Interviewer: A lysine sits amid this site, on a helix, with a phenylalanine and a methionine nearby. The target is a bacterial arsenate reductase, and the binder is a nanobody.

The target sequence is: MGLKVYEYSKCSTCVKALKFLDTKKVKYEKLPIVEQPPTLKELKTMLSYLEEQGGSFKNLFNTSGQLYREFGISDKLKAGMTETEALKLLAANGKLIKRPFILSDKTGTVGFKEDVWKKLFTK

The starting nanobody is: EVQLVESGGGLVQPGRSLTLSCAASGFTVSDFFMGWYRQAPGKQRELVAAIGKTGTYYADSVKGRFTISRDNAKNSIYLQMNSLRPEDTALYYCAADDLLRLKIYWGQGTQVTVSS

Backbone model:
């Protein structure tokens, strides 16, 4: 049982998330999301967790990112980008993936919301 | 070499129709996200209509008036523009989006002018 955290060091949300985990003394493996993005298998696993929470594959995208805007990803999603196309695109382009990307064999989430994380990591 | 050649632009009166065509070479249109963009003077270029493998997209301003289509045998896409309005006046661009390489190929554009 290992927790993987895919993050980007210049992302303030990622810094907050890592500080949260460190304060709670949670062990994790830190991975650079741009240089070593989640694999296609890991993206599919995360998607399963997000769908259980009422989300979709669209939630995997870093919608505030420059690459997302430059290549009109929002419009392509509206024009019927398939789940398969999206997952392949994300696996090839770590800059497009919403961070932090937190995955274990029991749970997964993207982004940092302290209230949500308190429930996930406090028993 | 990827090339896109638009045609069909012109001057028309409000309420009339035009069909824009985009002939593609160097790739197969069914393999790409294909789209029509437009740019009015002083405005940013905006997506008007797009066609992917499973669906189409239309900007709210053109829904019900414009129809994008694809003819794989002619390796072309089309934009049927009905009930044209002066606000539709713009330079219209055909675009092919290589999603896997994050690269967009553009045509030279064809001018549509809707005026009395």
């Amino acid at each position: 049982m290992g927790l993987k955290v895919y993050e980007y060091s210049k992302c303030s949300t990622c810094v907050k998330a890592l500080k949260f985990l460190d304060t709670k003394k949670v062990k994790y493996e830190k991975l650079p999301i741009v240089e070593q993005p989640p694999t296609l298998k890991e993206l599919k696993t995360m998607l399963s967790y997000l769908e259980e929470q009422g989300g979709s594959f669209k939630n995997l995208f870093n919608t505030s990112g420059q690459l997302y805007r430059e290549f009109g990803i929002s419009d392509k999603l509206k024009a019927g980008m398939t789940e398969t196309e999206a997952l392949k695109l994300l696996a090839a382009n770590g800059k497009l993936i919403k961070r932090p990307f937190i995955l274990s064999d029991k749970t997964g989430t993207v982004g940092f919301k302290e209230d949500v994380w308190k429930k996930l990591f406090t028993k | 070499e990827v090339q896109l050649v638009e045609s069909g632009g012109g001057l028309v009166q409000p309420g009339r129709s035009l069909t824009l065509s985009c002939a593609a070479s160097g790739f197969t249109v069914s393999d790409f996200f294909m789209g029509w963009y437009r740019q009015a003077p002083g405005k940013q270029r905006e997506l008007v209509a797009a066609i992917g493998k499973t669906g189409t997209y239309y900007a709210d301003s053109v829904k019900g008036r414009f129809t994008i289509s694809r003819d794989n045998a002619k390796n072309s896409i089309y934009l049927q523009m009905n009930s044209l309005r002066p606000e539709d006046t713009a330079l219209y661009y055909c675009a092919a989006d290589d999603l896997l390489r994050l690269k967009i190929y553009w045509g030279q554009g064809t001018q549509v002018t809707v005026s009395s």

How do they meet?

Designer: That lysine, the target's K76, lies against the binder's F33 in CDR1 and its D97 and L99 in CDR3, while CDR2 runs along the target's K78 to G80. Numbering is sequential along each chain and follows no antibody scheme. Every structure and every change in binding here is predicted, with nothing measured.

Interviewer: Take Y57R in CDR2, where the tyrosine rests on the target's K78 and A79. What happens?

Designer: The variant ranks higher and becomes the parent, the design that subsequent substitutions build on. Arginine keeps those contacts and adds a salt bridge to the target's D75, which probably outweighs having a positive charge close to K78.

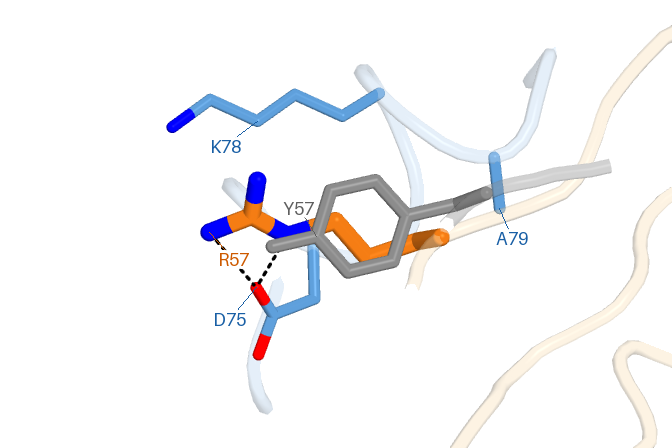
Y57R beside the target's D75, K78 and A79, with the old side chain gray, the new one orange and target residues blue. Throughout, dashed lines are the polar contacts of just the one model drawn; some don't hold up in repeat predictions, and the text doesn't count them.

Interviewer: What about G52S, D97G and I104L together? G52 makes a backbone hydrogen bond with the target's A79, D97 forms a salt bridge with its K76, and I104 touches its F71.

Designer: The predicted effect is strongly negative, so the parent stays. No reliable binding arrangement emerges. Removing the side chain that pairs with K76 is a plausible cause, but the substitutions cannot be judged separately.

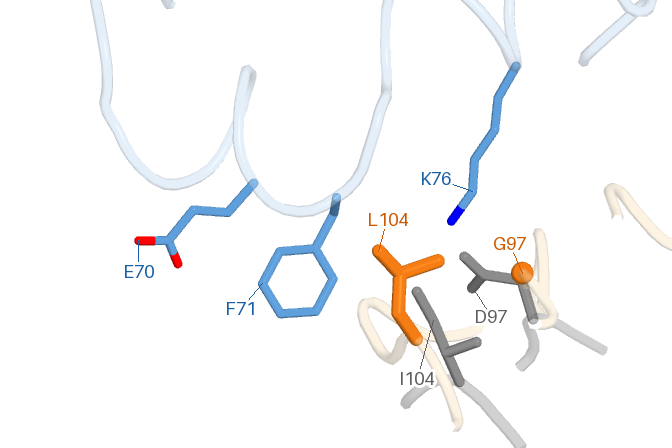
D97G and I104L with the target's E70, F71 and K76.

Interviewer: Another variant combines G52F, T54Q and L99W. G52 and T54 hydrogen-bond to the target's backbone at A79 and G80 respectively, and L99 lies against its K76, M81 and L89.

Designer: It ranks lower and is dropped. On the target, the phenylalanine meets K76 and A79, the glutamine only grazes A79, and the tryptophan adds E85. Both hydrogen bonds disappear, and the binder's F33 and L47 lose contacts while its K53 and L100 gain some. The added bulk may shift the whole fit.

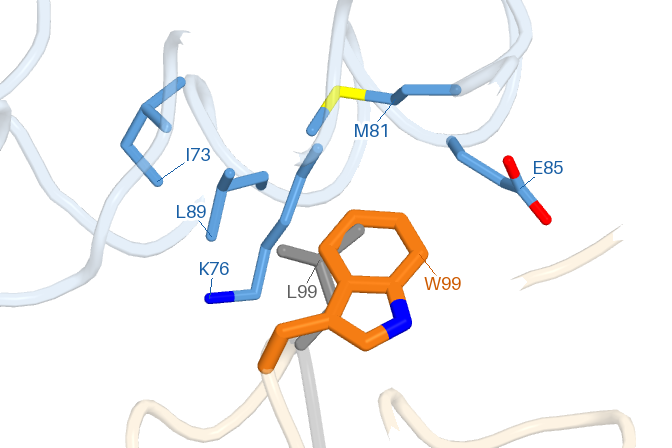
L99W among the target's I73, K76, M81, E85 and L89.

Interviewer: And A50L? This CDR2 alanine hardly reaches the target's A79.

Designer: That is predicted to boost binding, and it is carried forward. Leucine extends to the target's D75, K76 and A79. It likely fills space that alanine leaves empty, since even charged residues offer carbon atoms for a nonpolar side chain to rest on.

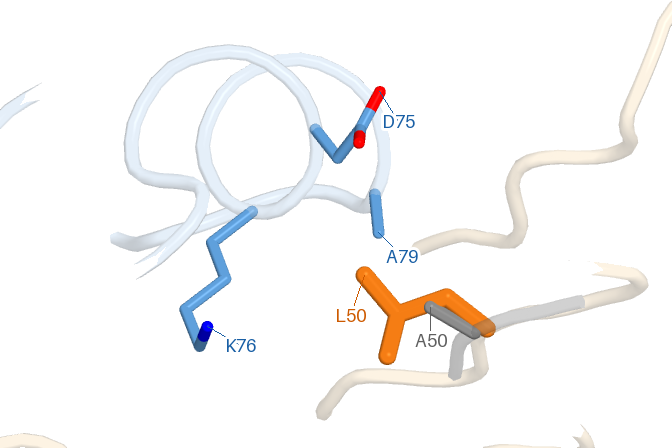
A50L facing the target's D75, K76 and A79.

Interviewer: F33I replaces a ring that sits against the target's K76, A79 and M81. How does it fare?

Designer: It ranks about level, and the parent keeps F33. Isoleucine retains K76 and M81 but loses A79, and the binder's L99 leaves K76. Meanwhile, the binder's G52 gains a backbone hydrogen bond to A79 and its K53 meets the target's T82, so gains and losses may cancel.

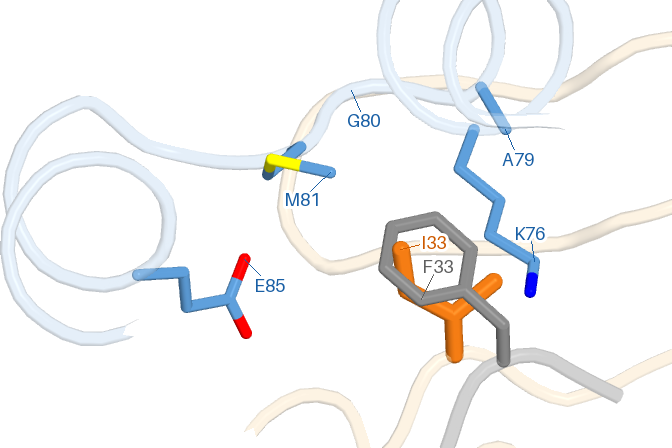
F33I with the target's K76, A79, G80, M81 and E85.

Interviewer: Consider R57N, D97N and L102V. R57 and D97 form salt bridges with the target's D75 and K76 respectively, and L102 in CDR3 touches its L67, F71, L89 and N93.

Designer: The predicted effect is positive, making this the parent. N57 hydrogen-bonds to the backbone of D75 and still lies on the target's K78 and A79. N97 hydrogen-bonds to K76 and touches F71, while V102 keeps the leucine's partners except L89. The binder's L99 trades L89 for F71, and its L100 leaves the target's K88. Neutral hydrogen bonds may replace the salt bridges well while relieving repulsion near K78, though no single substitution can take the credit.

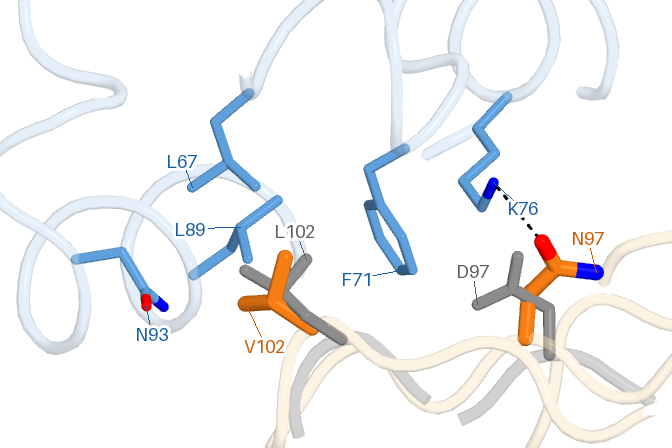
L102V and D97N with the target's L67, F71, K76, L89 and N93.

Interviewer: What does K53Q do? The CDR2 lysine just brushes the target's E85.

Designer: Predicted binding is essentially unchanged, and K53 stays. Glutamine brushes E85 just as lightly, which suggests that the opposite charges contribute little here.

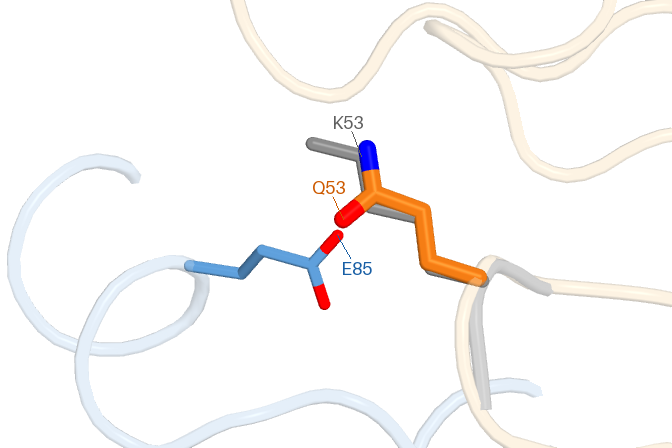
K53Q near the target's E85.

Interviewer: Now L50A, N57K and N97K. L50 rests on the target's D75, K76 and A79, while N57 hydrogen-bonds to the D75 backbone and N97 to K76.

Designer: This ranks far lower and is set aside, with no dependable placement on the target. Alanine presumably reopens the space that leucine fills, and the added lysines may be repelled by the target's K76 and K78.

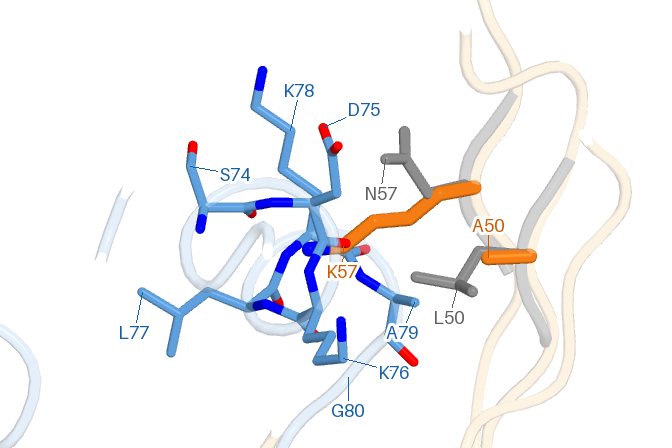
N57K and L50A, laid onto the parent's pose, with the target's S74 through G80.

Interviewer: How about F32N, at a CDR1 position with no consistent target contact?

Designer: The predicted effect is neutral, and the parent is retained. Asparagine makes no lasting contact either, which probably explains the tolerance. Elsewhere, the binder's V102 picks up the target's L89, and the binder's L99 loses the target's M81.

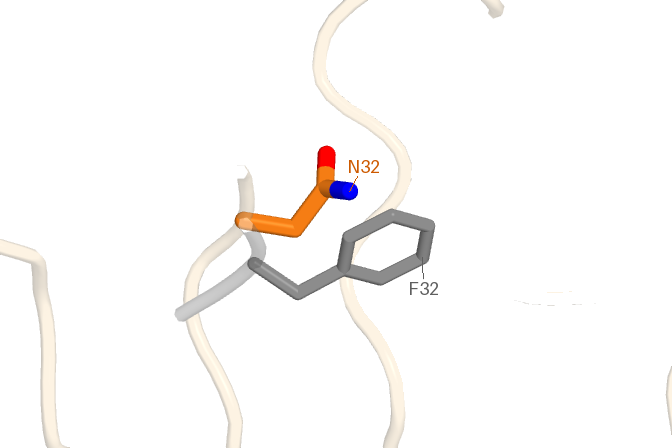
F32N, with no target residue close enough to draw.

Interviewer: Suppose L50Y, L99I and V102T come together. L50 touches the target's D75, K76 and A79; L99 its F71, K76, M81 and E85; and V102 its L67, F71 and N93.

Designer: They are predicted to diminish binding greatly and are not kept. The complex is too uncertain to read contacts from. Tyrosine adds bulk, isoleucine moves a branch toward the backbone, and threonine brings a hydroxyl to a largely nonpolar patch, so any could contribute.

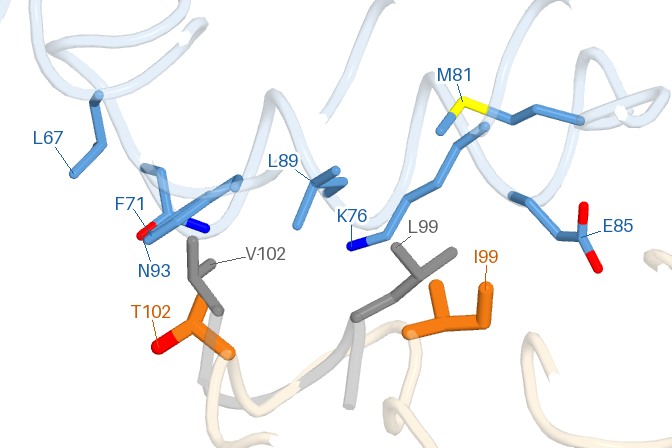
L99I and V102T with the target's L67, F71, K76, M81, E85, L89 and N93.

Interviewer: And L50Y alone, replacing that same leucine against the target's D75, K76 and A79?

Designer: It ranks far lower, so L50 remains. Tyrosine touches D75 and K76 and even hydrogen-bonds to K76, while the binder's L100 gains the target's K88. But position 50 loses A79, and the binder's N57 loses its bond to the D75 backbone. The ring seems too large for this space, and could be enough to explain the previous variant's result.

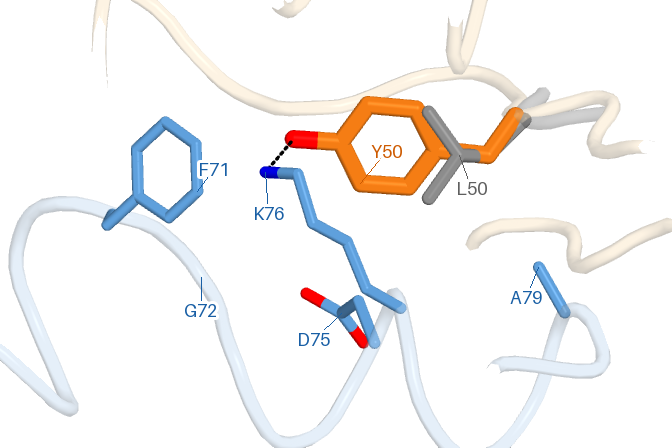
L50Y beside the target's F71, G72, D75, K76 and A79.

Interviewer: I104T changes a CDR3 residue that leans on the target's F71. What follows?

Designer: The ranking hardly moves, and I104 is retained. Threonine only skims F71, and the binder's L99 exchanges the target's K76 for its L89. Close packing from position 104 appears to be dispensable.

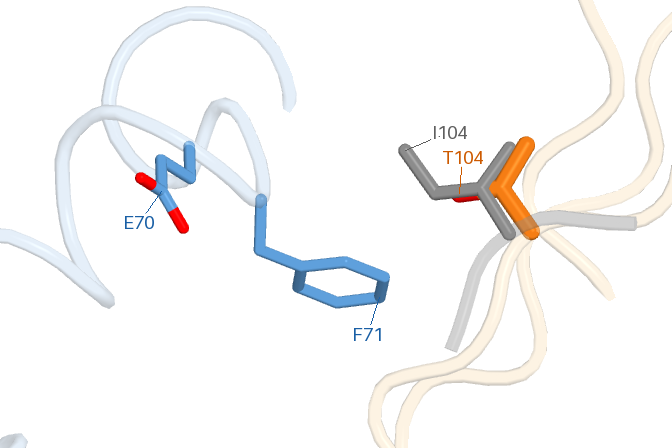
I104T next to the target's E70 and F71.

Interviewer: What of F33Q, L50S and L99N? The old residues all touch the target's K76, and between them its F71, D75, A79, M81 and E85.

Designer: The predicted effect is large and negative, and the parent stands. The variant finds no convincing position on the target. Making all three polar probably strips away the nonpolar packing around K76 and M81, although each substitution's share is unknown.

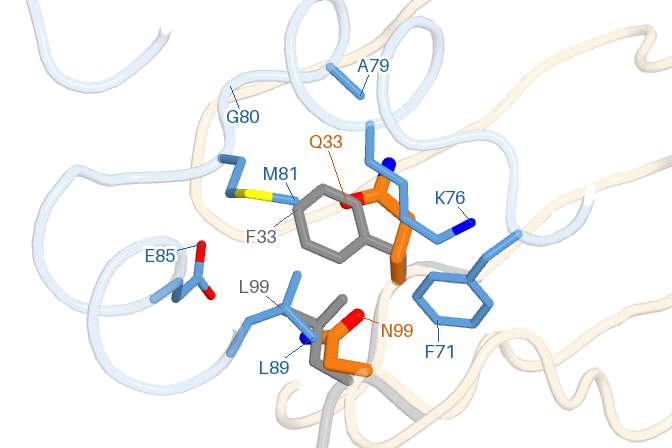
L99N and F33Q, laid onto the parent's pose, with the target's F71, K76, A79, G80, M81, E85 and L89.

Interviewer: And R101K in CDR3, where the arginine has no regular partner on the target?

Designer: It ranks alongside the parent and is not adopted. Lysine keeps the charge and likewise finds no partner, so the interface presumably sees little difference.

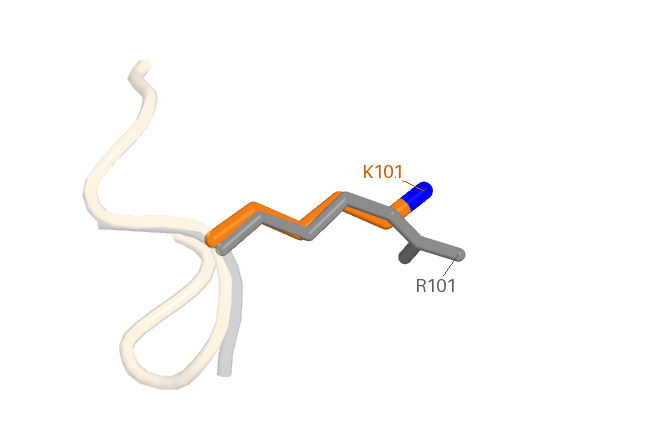
R101K, with no target residue near enough to show.

Interviewer: Take L50I, T54Y and I104Y. L50 lies on the target's D75, K76 and A79, T54 hydrogen-bonds to its G80 backbone, and I104 meets its F71.

Designer: Predicted binding stays about the same, as does the parent. Y104 keeps F71 and hydrogen-bonds to the target's backbone at E70 and F71, while Y54 rests on the target's T82 in place of the G80 bond. I50 only grazes the leucine's partners, and the binder's N57 loses its D75 bond. Gains in CDR3 may offset a looser CDR2.

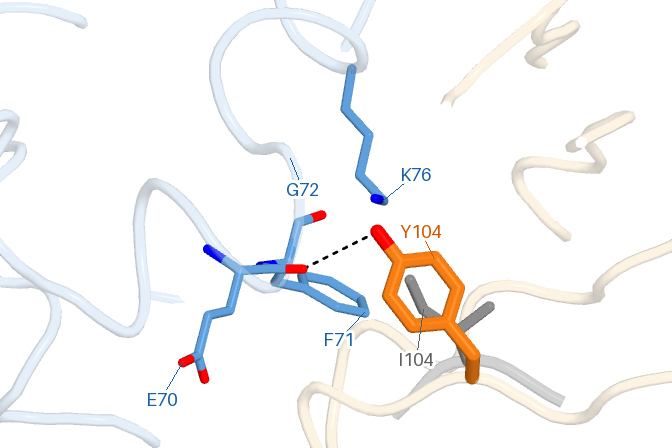
I104Y with the target's E70, F71, G72 and K76.

Interviewer: What about K53R, at the lysine that lightly touches the target's E85?

Designer: No appreciable change is predicted, so K53 stays. Arginine makes the same glancing contact. With lysine, glutamine and arginine ranking alike, this position looks peripheral.

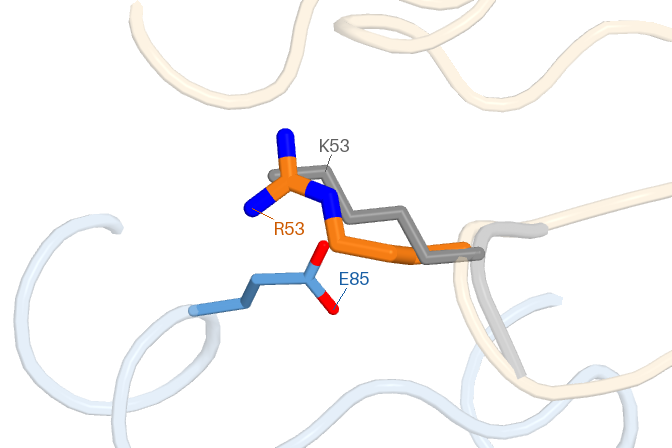
K53R near the target's E85.

Interviewer: N97S shortens a residue that touches the target's F71 and K76 and hydrogen-bonds to that lysine. How does it rank?

Designer: Roughly even with the parent, which keeps N97. Serine preserves the F71 contact and the hydrogen bond, though it no longer packs against K76, and the binder's L99 loses the target's M81. A small hydrogen-bonding partner for the lysine may be sufficient.

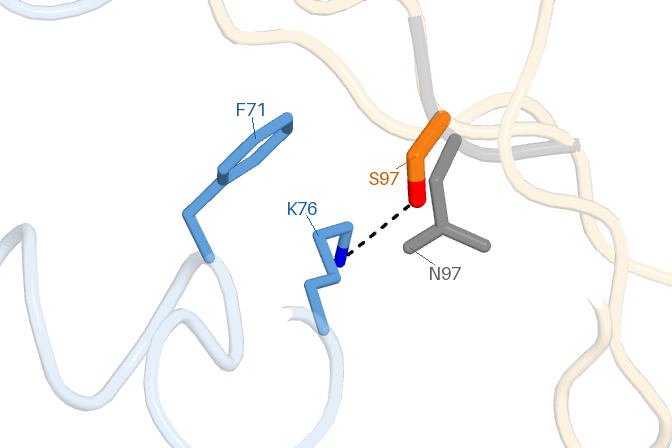
N97S with the target's F71 and K76.

Interviewer: And F33E, where the ring contacts the target's K76, A79 and M81?

Designer: That is predicted to diminish binding sharply, and F33 stays. There is no trustworthy complex to inspect. Glutamate might seem a natural partner for K76, but burying a charge beside A79 and M81 is probably costly. The tolerance for isoleucine here also fits a need for nonpolar contact.

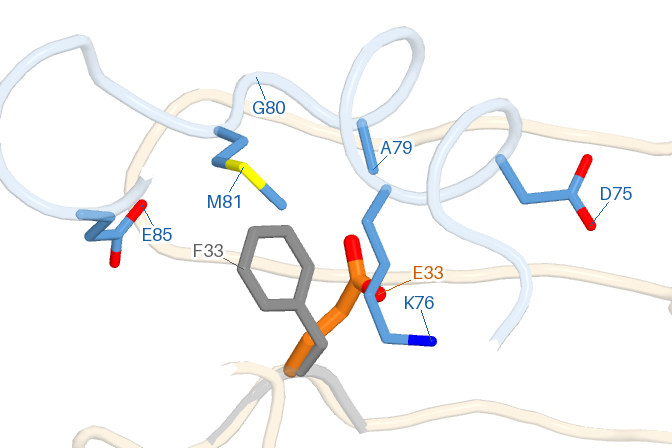
F33E, laid onto the parent's pose, with the target's D75, K76, A79, G80, M81 and E85.

Interviewer: Which design comes out best overall?

Designer: The one carrying A50L, Y57N, D97N and L102V, with position 57 changed by way of arginine. It ranks far higher than the start, and its interface is predicted with confidence.

Its sequence is: EVQLVESGGGLVQPGRSLTLSCAASGFTVSDFFMGWYRQAPGKQRELVALIGKTGTNYADSVKGRFTISRDNAKNSIYLQMNSLRPEDTALYYCAANDLLRVKIYWGQGTQVTVSS

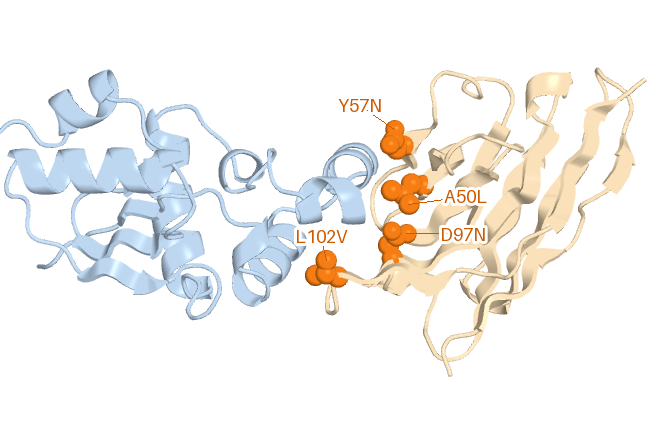
The whole final complex, with the target pale blue, the binder pale orange and the side chains that differ from the start as orange spheres.

Interviewer: So what does this target want from a binder?

Designer: The predictions favor nonpolar side chains at binder positions 33, 50 and 99, surrounding the target's K76 and covering its A79 and M81. Position 33 accepts phenylalanine or isoleucine. Position 50 prefers leucine to both the smaller alanine and the larger tyrosine. The case for leucine at 99 is less direct, because it changes only alongside other residues.

Around that core, they favor neutral hydrogen bonding: asparagine or serine at binder position 97 for the target's K76, and the binder's T54, G55 and N57 for the target's backbone at G80, A79 and D75 respectively. The binder's V102 covers the target's L67 and F71, and its framework L47 rests on D75. Binder positions 32, 53, 101 and 104 tolerate the single substitutions tried.

The clearest things to avoid are glutamate at 33 and tyrosine at 50. The combined variants also caution against making the core polar, or placing lysines opposite the target's K76 and K78.